Student: The target is an SMI1/KNR4 family protein from Neisseriaceae: MFQKMKEIYISMYGKEKVNKQDLLKIEEVLEVHLPTDFIKISEFYSGGIVGGIEHLSISLDCDENILTKTLYIRNHINLPNKYLVLSEMNESLILLDTENSHVIWIDSVDMSFERADYWNSYAEFFSYMIEEEEN

The starting design is an 83-residue minibinder: QRRRASRSSRRAERRRRYKLSRSETFELLLKRLQRLRRQVRAARKSAKDPDEKEKALKKARQSLRQIKKTRRHLKVLREKLAQ

How does it sit?

Tutor: All structures and outcomes here are computed predictions, untested by experiment. The binder's first helix lies across target Trp105, Asp107, Asp117 and Tyr128. The following loop runs along target Gly51 and Gly52, the second helix covers target Ile49, and the third reaches from target Asp63 to Tyr13. Many of the binder's arginines and lysines pair with acidic target residues.

Student: What happens when the binder carries R15H, Y18S and H73W?

Tutor: The modelled interaction gets much weaker. Binder Tyr18 rests against target Met89, Ser92 and Trp105; serine hydrogen-bonds to Ser92 but no longer reaches Met89. His15 trades a salt bridge with target Glu132 for contact with Trp105 and Tyr128, while Trp73 leaves target Ile49 for Tyr9 and Gly48. Losing the ring at 18 may be costly, but the mutations are not separated.

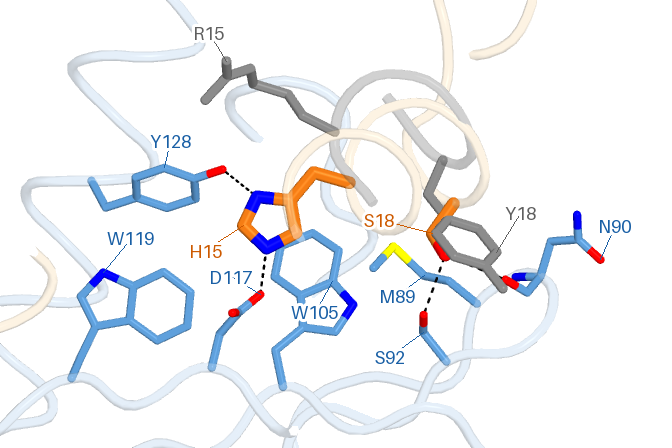
Y18S and R15H near target Met89, Trp105 and Tyr128, with old side chains gray, new ones orange and target residues blue. Dashes in these pictures mark polar contacts in a single prediction; the text counts only contacts that most of the models share.

Student: What about R10A, R14Y and Q62K?

Tutor: That variant ranks far lower. Binder Arg14 lies on target Trp105, pairs with Asp107 and hydrogen-bonds to the Arg115 backbone, whereas tyrosine only grazes this area. Ala10 also lets go of target Arg115, though Lys62 still meets target Asp61. Removing two arginines near an acidic patch is the likely cost.

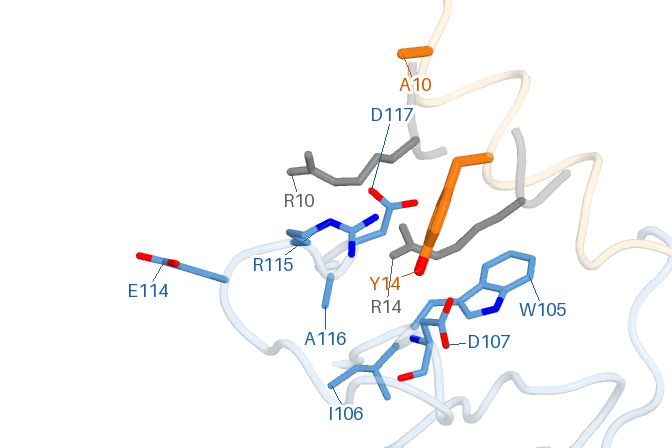
R14Y and R10A near target Trp105, Asp107 and Arg115.

Student: And L20M, D49A and P50G?

Tutor: These come out ahead in the prediction, and all three carry forward in the current lead. Binder Met20 keeps the backbone hydrogen bond to target Gly52, and its longer, flexible side chain adds contact with target Ile49. Binder positions 49 and 50 have no lasting target contact before or after, but could contribute through the fold.

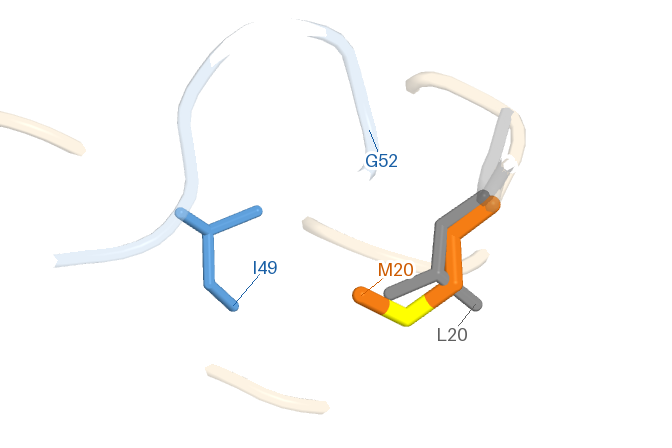
L20M beside target Ile49 and Gly52.

Student: How do R4L, R11I and K19R fare?

Tutor: They are predicted to be harmless but no better, so the lead stays. Binder Ile11 loses arginine's salt bridge to target Asp117 while still touching it and Tyr128, and binder Arg10 picks up the pairing, perhaps compensating. Arg19 preserves lysine's bridge to target Glu132. Position 4 stays off the interface.

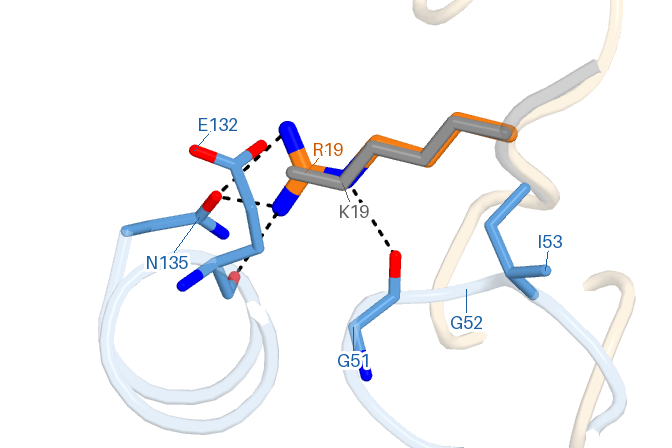
K19R near target Gly51, Gly52 and Glu132.

Student: What do Y18H and R65E do?

Tutor: The pair scores far below the current lead. Binder His18, smaller and more polar than tyrosine, keeps target Met89 but loses Ser92 and Trp105. Glu65 gives up the salt bridge to target Asp61, an acid it cannot pair with. Either could account for the drop.

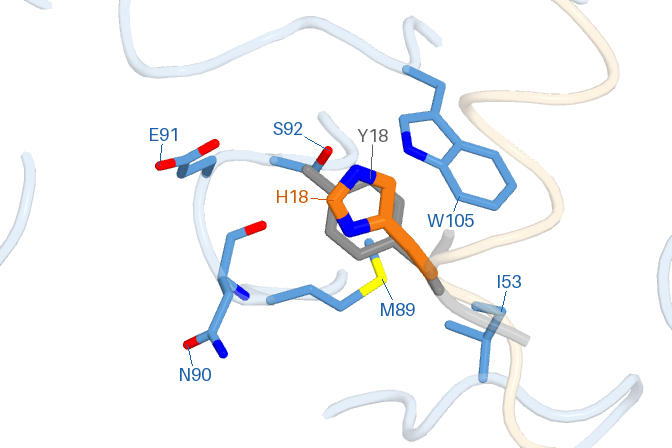
Y18H near target Met89, Ser92 and Trp105.

Student: What about R15H with K80Y?

Tutor: It ranks level with the lead and is not kept. Binder His15 replaces the bridge to target Glu132 with a nest among Ile53, Trp105, Tyr128 and Met129, hydrogen-bonding to Tyr128 and the Gly51 backbone. Tyr80 forfeits lysine's bridge to target Glu134. A gain and a loss may be cancelling.

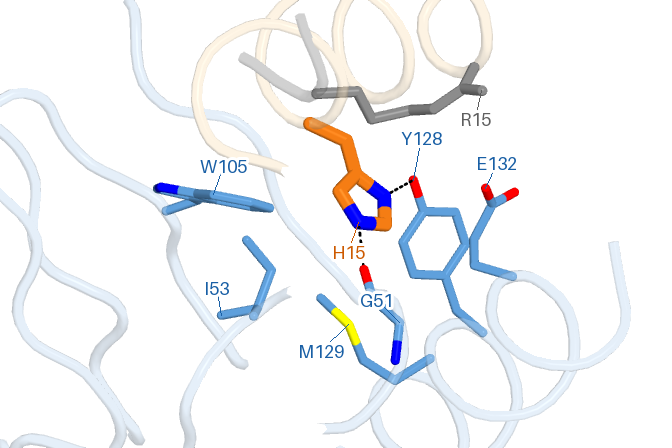
R15H among target Gly51, Ile53, Trp105, Tyr128 and Met129.

Student: And R11S with R17K?

Tutor: The modelled interaction gets weaker. Binder Ser11 hydrogen-bonds to target Asp117 but loses arginine's salt bridge and its contact with Trp119 and Tyr128. Lys17 retains the bridge to target Glu91. Since isoleucine was tolerated at 11, I suspect lost bulk matters more than lost charge.

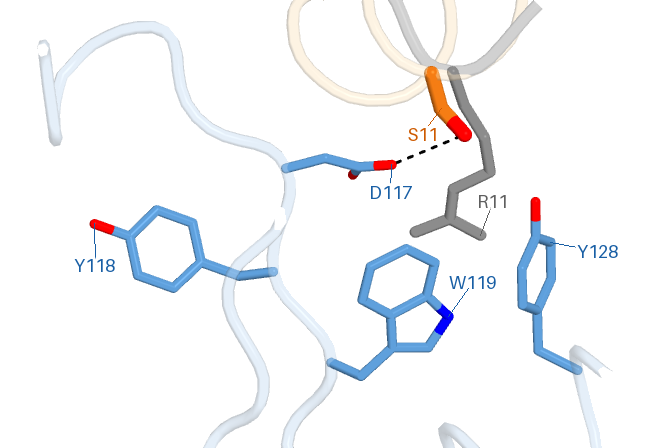
R11S near target Asp117, Trp119 and Tyr128.

Student: How about R22N and L29Y?

Tutor: The prediction hardly moves, and the lead stays. Binder Asn22 drops arginine's hydrogen bond to the backbone of target Glu133. Tyr29 touches target Ile49 as leucine does and adds a hydrogen bond to its backbone, possibly offsetting that loss.

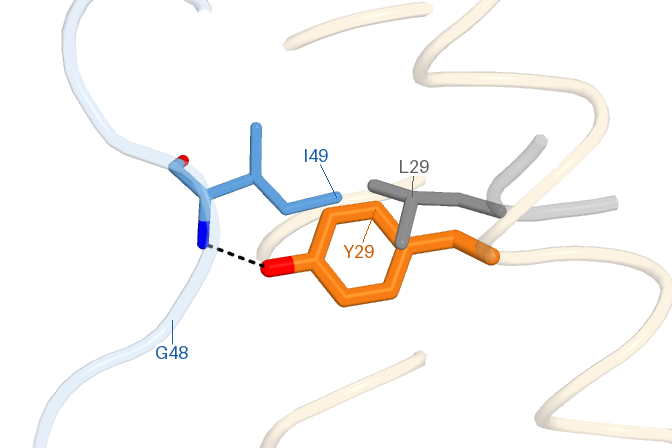
L29Y beside target Gly48 and Ile49.

Student: What comes of Y18F, M20W and K59R?

Tutor: They are predicted to be very harmful. Binder Phe18 leaves target Met89 and Trp105 for Asn90 and Glu91. Trp20 keeps methionine's contacts and extends to target Glu54 and Met89, so it may crowd the neighbouring ring. Arg59 loses the bridge to target Asp63. The missing hydroxyl at 18 cannot be blamed alone.

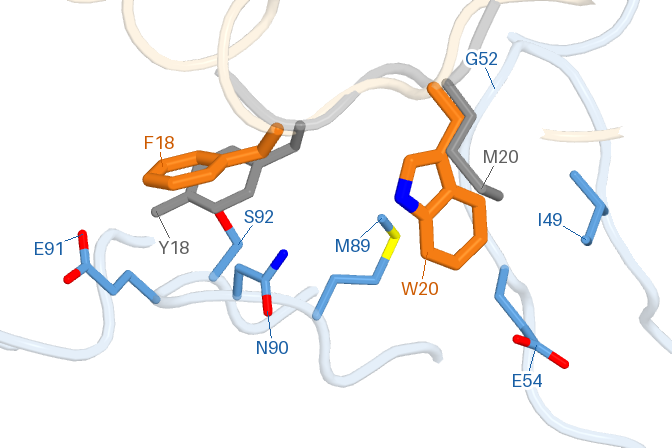
Y18F and M20W near target Ile49, Glu54, Met89 and Glu91.

Student: And M20N, Q62N and K69N?

Tutor: This variant comes out far behind in the prediction. Binder Lys69 pairs with target Glu16 and hydrogen-bonds to the backbones of Ser46 and Gly47; the short, neutral asparagine loses all that and settles by Tyr13 and Gly14. Asn20 holds target Gly52 but loses Ile49, while Asn62 stays with target Asp61. Positions 69 and 20 are both plausible causes.

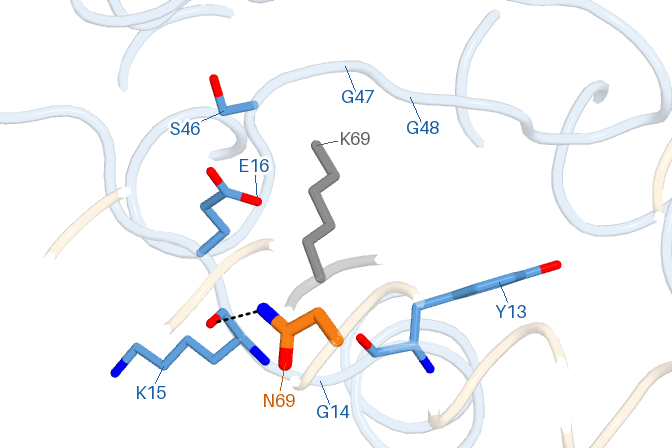
K69N near target Tyr13, Glu16, Ser46 and Gly47.

Student: What about R10Y, R14Y and Q62I?

Tutor: They rank far below the lead. Binder Tyr14 touches target Asp107 and hydrogen-bonds to the Glu91 backbone, but has neither arginine's salt bridge nor its contact with Trp105. Tyr10 remains on target Arg115 and Ile62 on target Asp61, which points suspicion toward position 14.

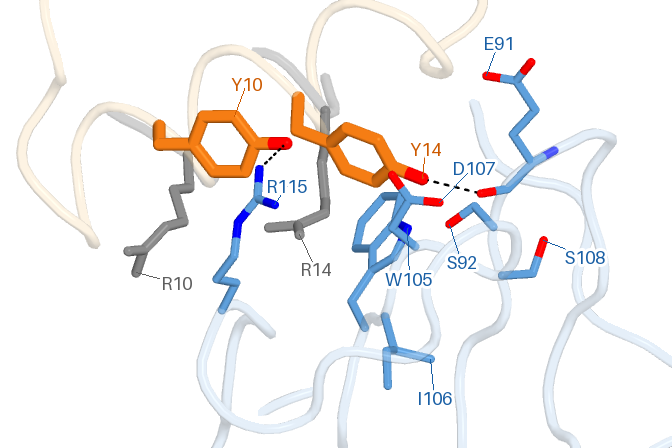
R14Y and R10Y near target Glu91, Trp105, Asp107 and Arg115.

Student: How does the binder take R7E, M20E and K69E?

Tutor: It scores far lower, and the prediction finds no dependable placement, so new contacts are unknown. In the lead, binder Arg7 touches target Tyr118, Met20 covers Ile49 and Lys69 pairs with Glu16. Three glutamates facing an acidic target would be expected to bring repulsion.

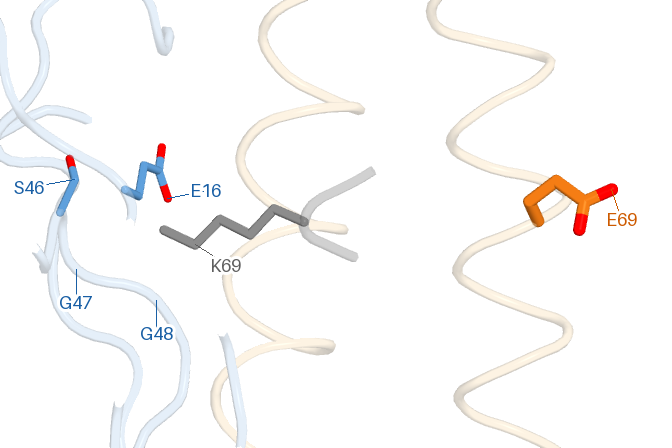
K69E near target Glu16, Ser46 and Gly47, with the variant overlaid on the earlier design's pose.

Student: And R22H with L29M?

Tutor: The modelled interaction gets weaker. Binder His22 only brushes target Glu133, losing the backbone hydrogen bond, while Met29 stays on target Ile49. Asn22 lost that bond without a net penalty, perhaps thanks to Tyr29, so the contacts leave the cause open.

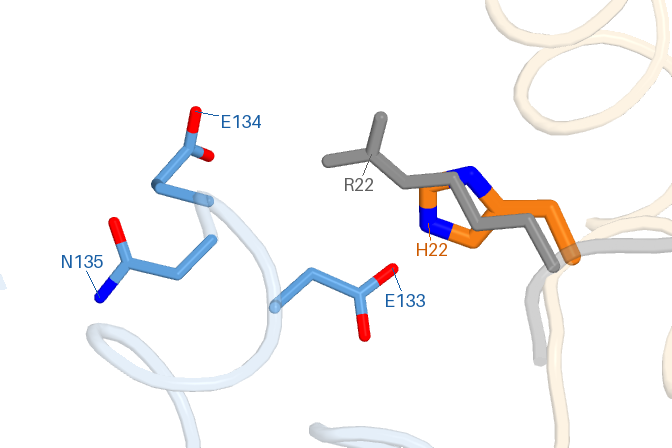
R22H near target Glu133 and Glu134.

Student: What do R22E, K59R and R72F give?

Tutor: They come out behind in the prediction. Binder Glu22 replaces the hydrogen bond to target Glu133 with two nearby negative charges, and Arg59 again misses target Asp63. Phe72 spreads from target Tyr13 onto Met12 and Gly14, apparently without making up for those changes.

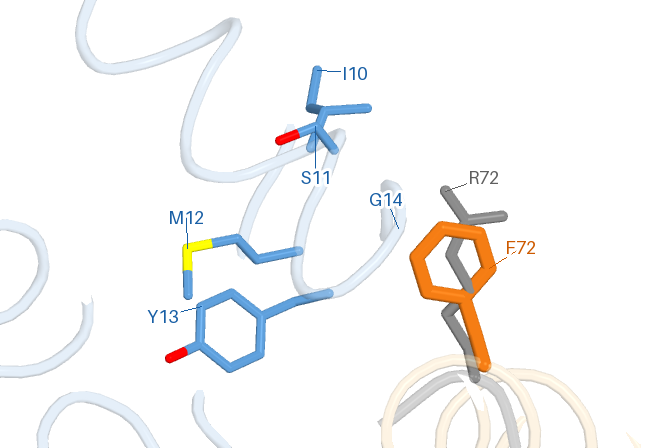
R72F near target Met12, Tyr13 and Gly14.

Student: What about R14Y, M20W and Q62R?

Tutor: The combination is predicted to be strongly harmful. Binder Tyr14 loses target Trp105 and Asp107 and scarcely reaches Arg115. Trp20 again extends to target Met89, and binder Tyr18 loses that contact, which fits the idea of crowding. Arg62 still touches target Asp61.

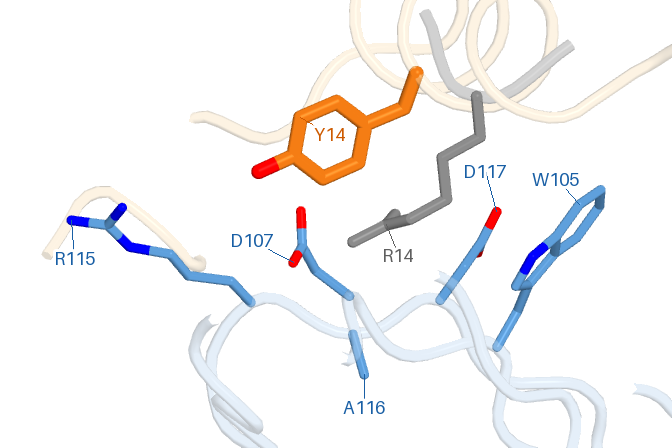
R14Y near target Trp105, Asp107 and Arg115.

Student: And R14D, R22L and Q66I?

Tutor: This variant ranks far lower, with a binding position too uncertain to read. In the lead, binder Arg14 pairs with target Asp107, Arg22 bonds to the Glu133 backbone and Gln66 touches Cys62. Aspartate at 14 would probably be repelled by target Asp107 and Asp117.

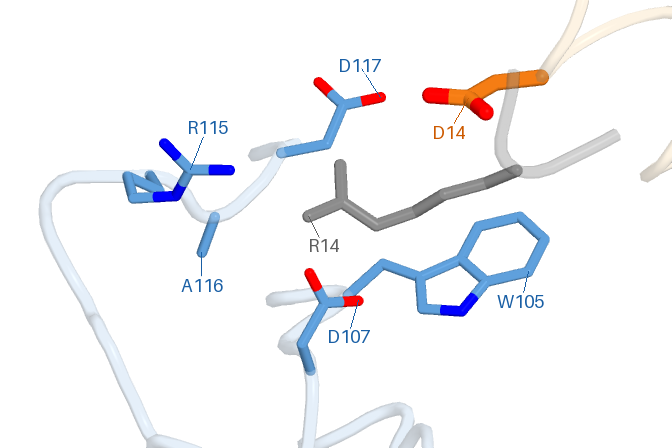
R14D near target Asp107 and Asp117, with the variant overlaid on the earlier design's pose.

Student: How do R15H and R65K fare?

Tutor: The modelled interaction gets stronger, and both join the current lead. Binder His15 again trades its salt bridge for the pocket of target Ile53, Trp105, Tyr128 and Met129, where a compact polar ring can both pack and hydrogen-bond. Lys65 preserves the bridge to target Asp61, and binder Arg11 switches its bridge from target Asp117 to Glu124. His15 is the likelier contributor, this time with Lys80 intact, but is never tested alone.

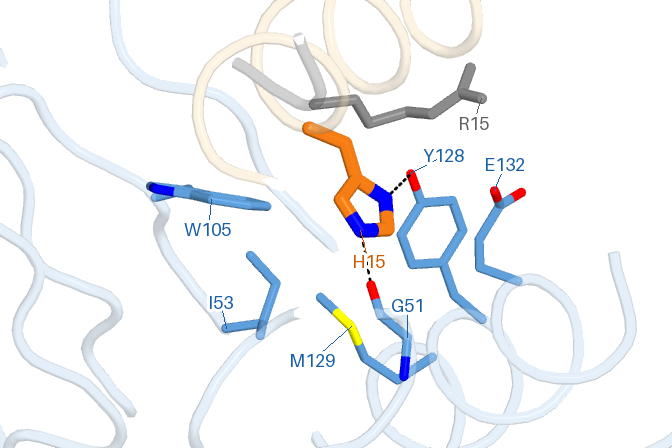
R15H among target Ile53, Trp105, Tyr128, Met129 and Glu132.

Student: What about R11I and Q66N?

Tutor: They score about the same as the new lead and are not kept. Binder Ile11 loses the bridge to target Glu124 but lies against Asp117, Trp119 and Tyr128, again suggesting that bulk can suffice. Asn66 swaps contact with target Cys62 for a hydrogen bond to the Asp61 backbone.

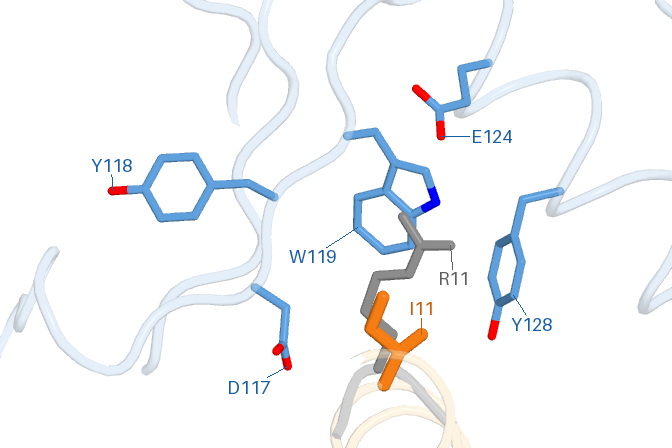
R11I near target Asp117, Trp119, Glu124 and Tyr128.

Student: And Y18H, K69H and K80L?

Tutor: They come out far behind in the prediction, and the binder shifts. Binder His18 keeps target Trp105 but loses Met89. His69 retains a hydrogen bond to target Glu16, without the salt bridge or the bonds to Ser46 and Gly47. Leu80 abandons target Glu133 and Glu134. With three sites disturbed, the cost may be shared.

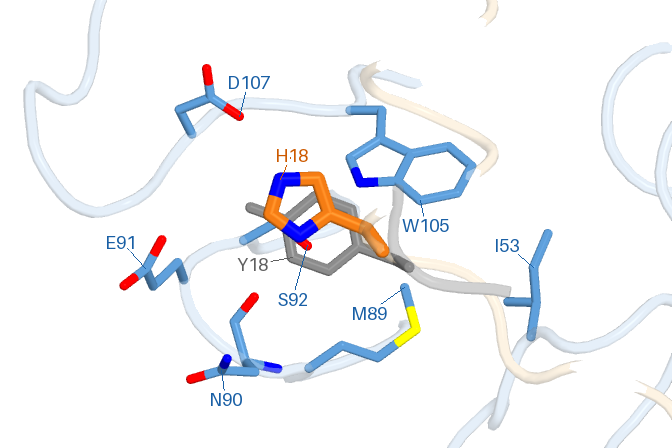
Y18H near target Met89, Glu91, Ser92 and Trp105.

Student: Which design is best overall?

Tutor: The one with L20M, D49A, P50G, R15H and R65K. It ranks far above the start, with a confidently predicted interface.

Its sequence is: QRRRASRSSRRAERHRRYKMSRSETFELLLKRLQRLRRQVRAARKSAKAGDEKEKALKKARQSLKQIKKTRRHLKVLREKLAQ

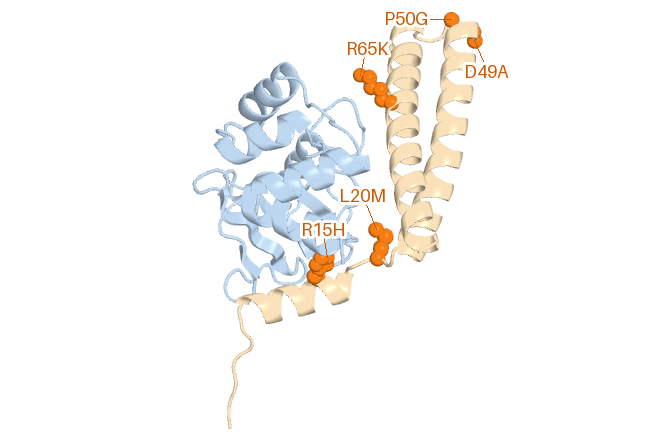
The final complex, with the target pale blue, the binder pale orange and side chains that differ from the start as orange spheres.

Student: So what does this target want from a binder?

Tutor: The predictions favor a positively charged face with a few well-fitted rings and hydrophobic side chains, though mutations always came in groups, so each preference is an inference. They favor binder Arg14 against target Trp105 and Asp107, Tyr18 across Met89, Ser92 and Trp105, and Lys69 between Glu16 and the Ser46 and Gly47 backbones. Every variant replacing one of those three ranks far lower.

They also favor histidine at binder position 15 for the pocket by target Tyr128, methionine at 20 over target Ile49, and a sizeable side chain, arginine or isoleucine, at 11. Binder lysines at 59, 65 and 80 supply outlying salt bridges. The predictions argue against acidic residues facing the target's acids, serine at 11, and tryptophan or polar residues at 20.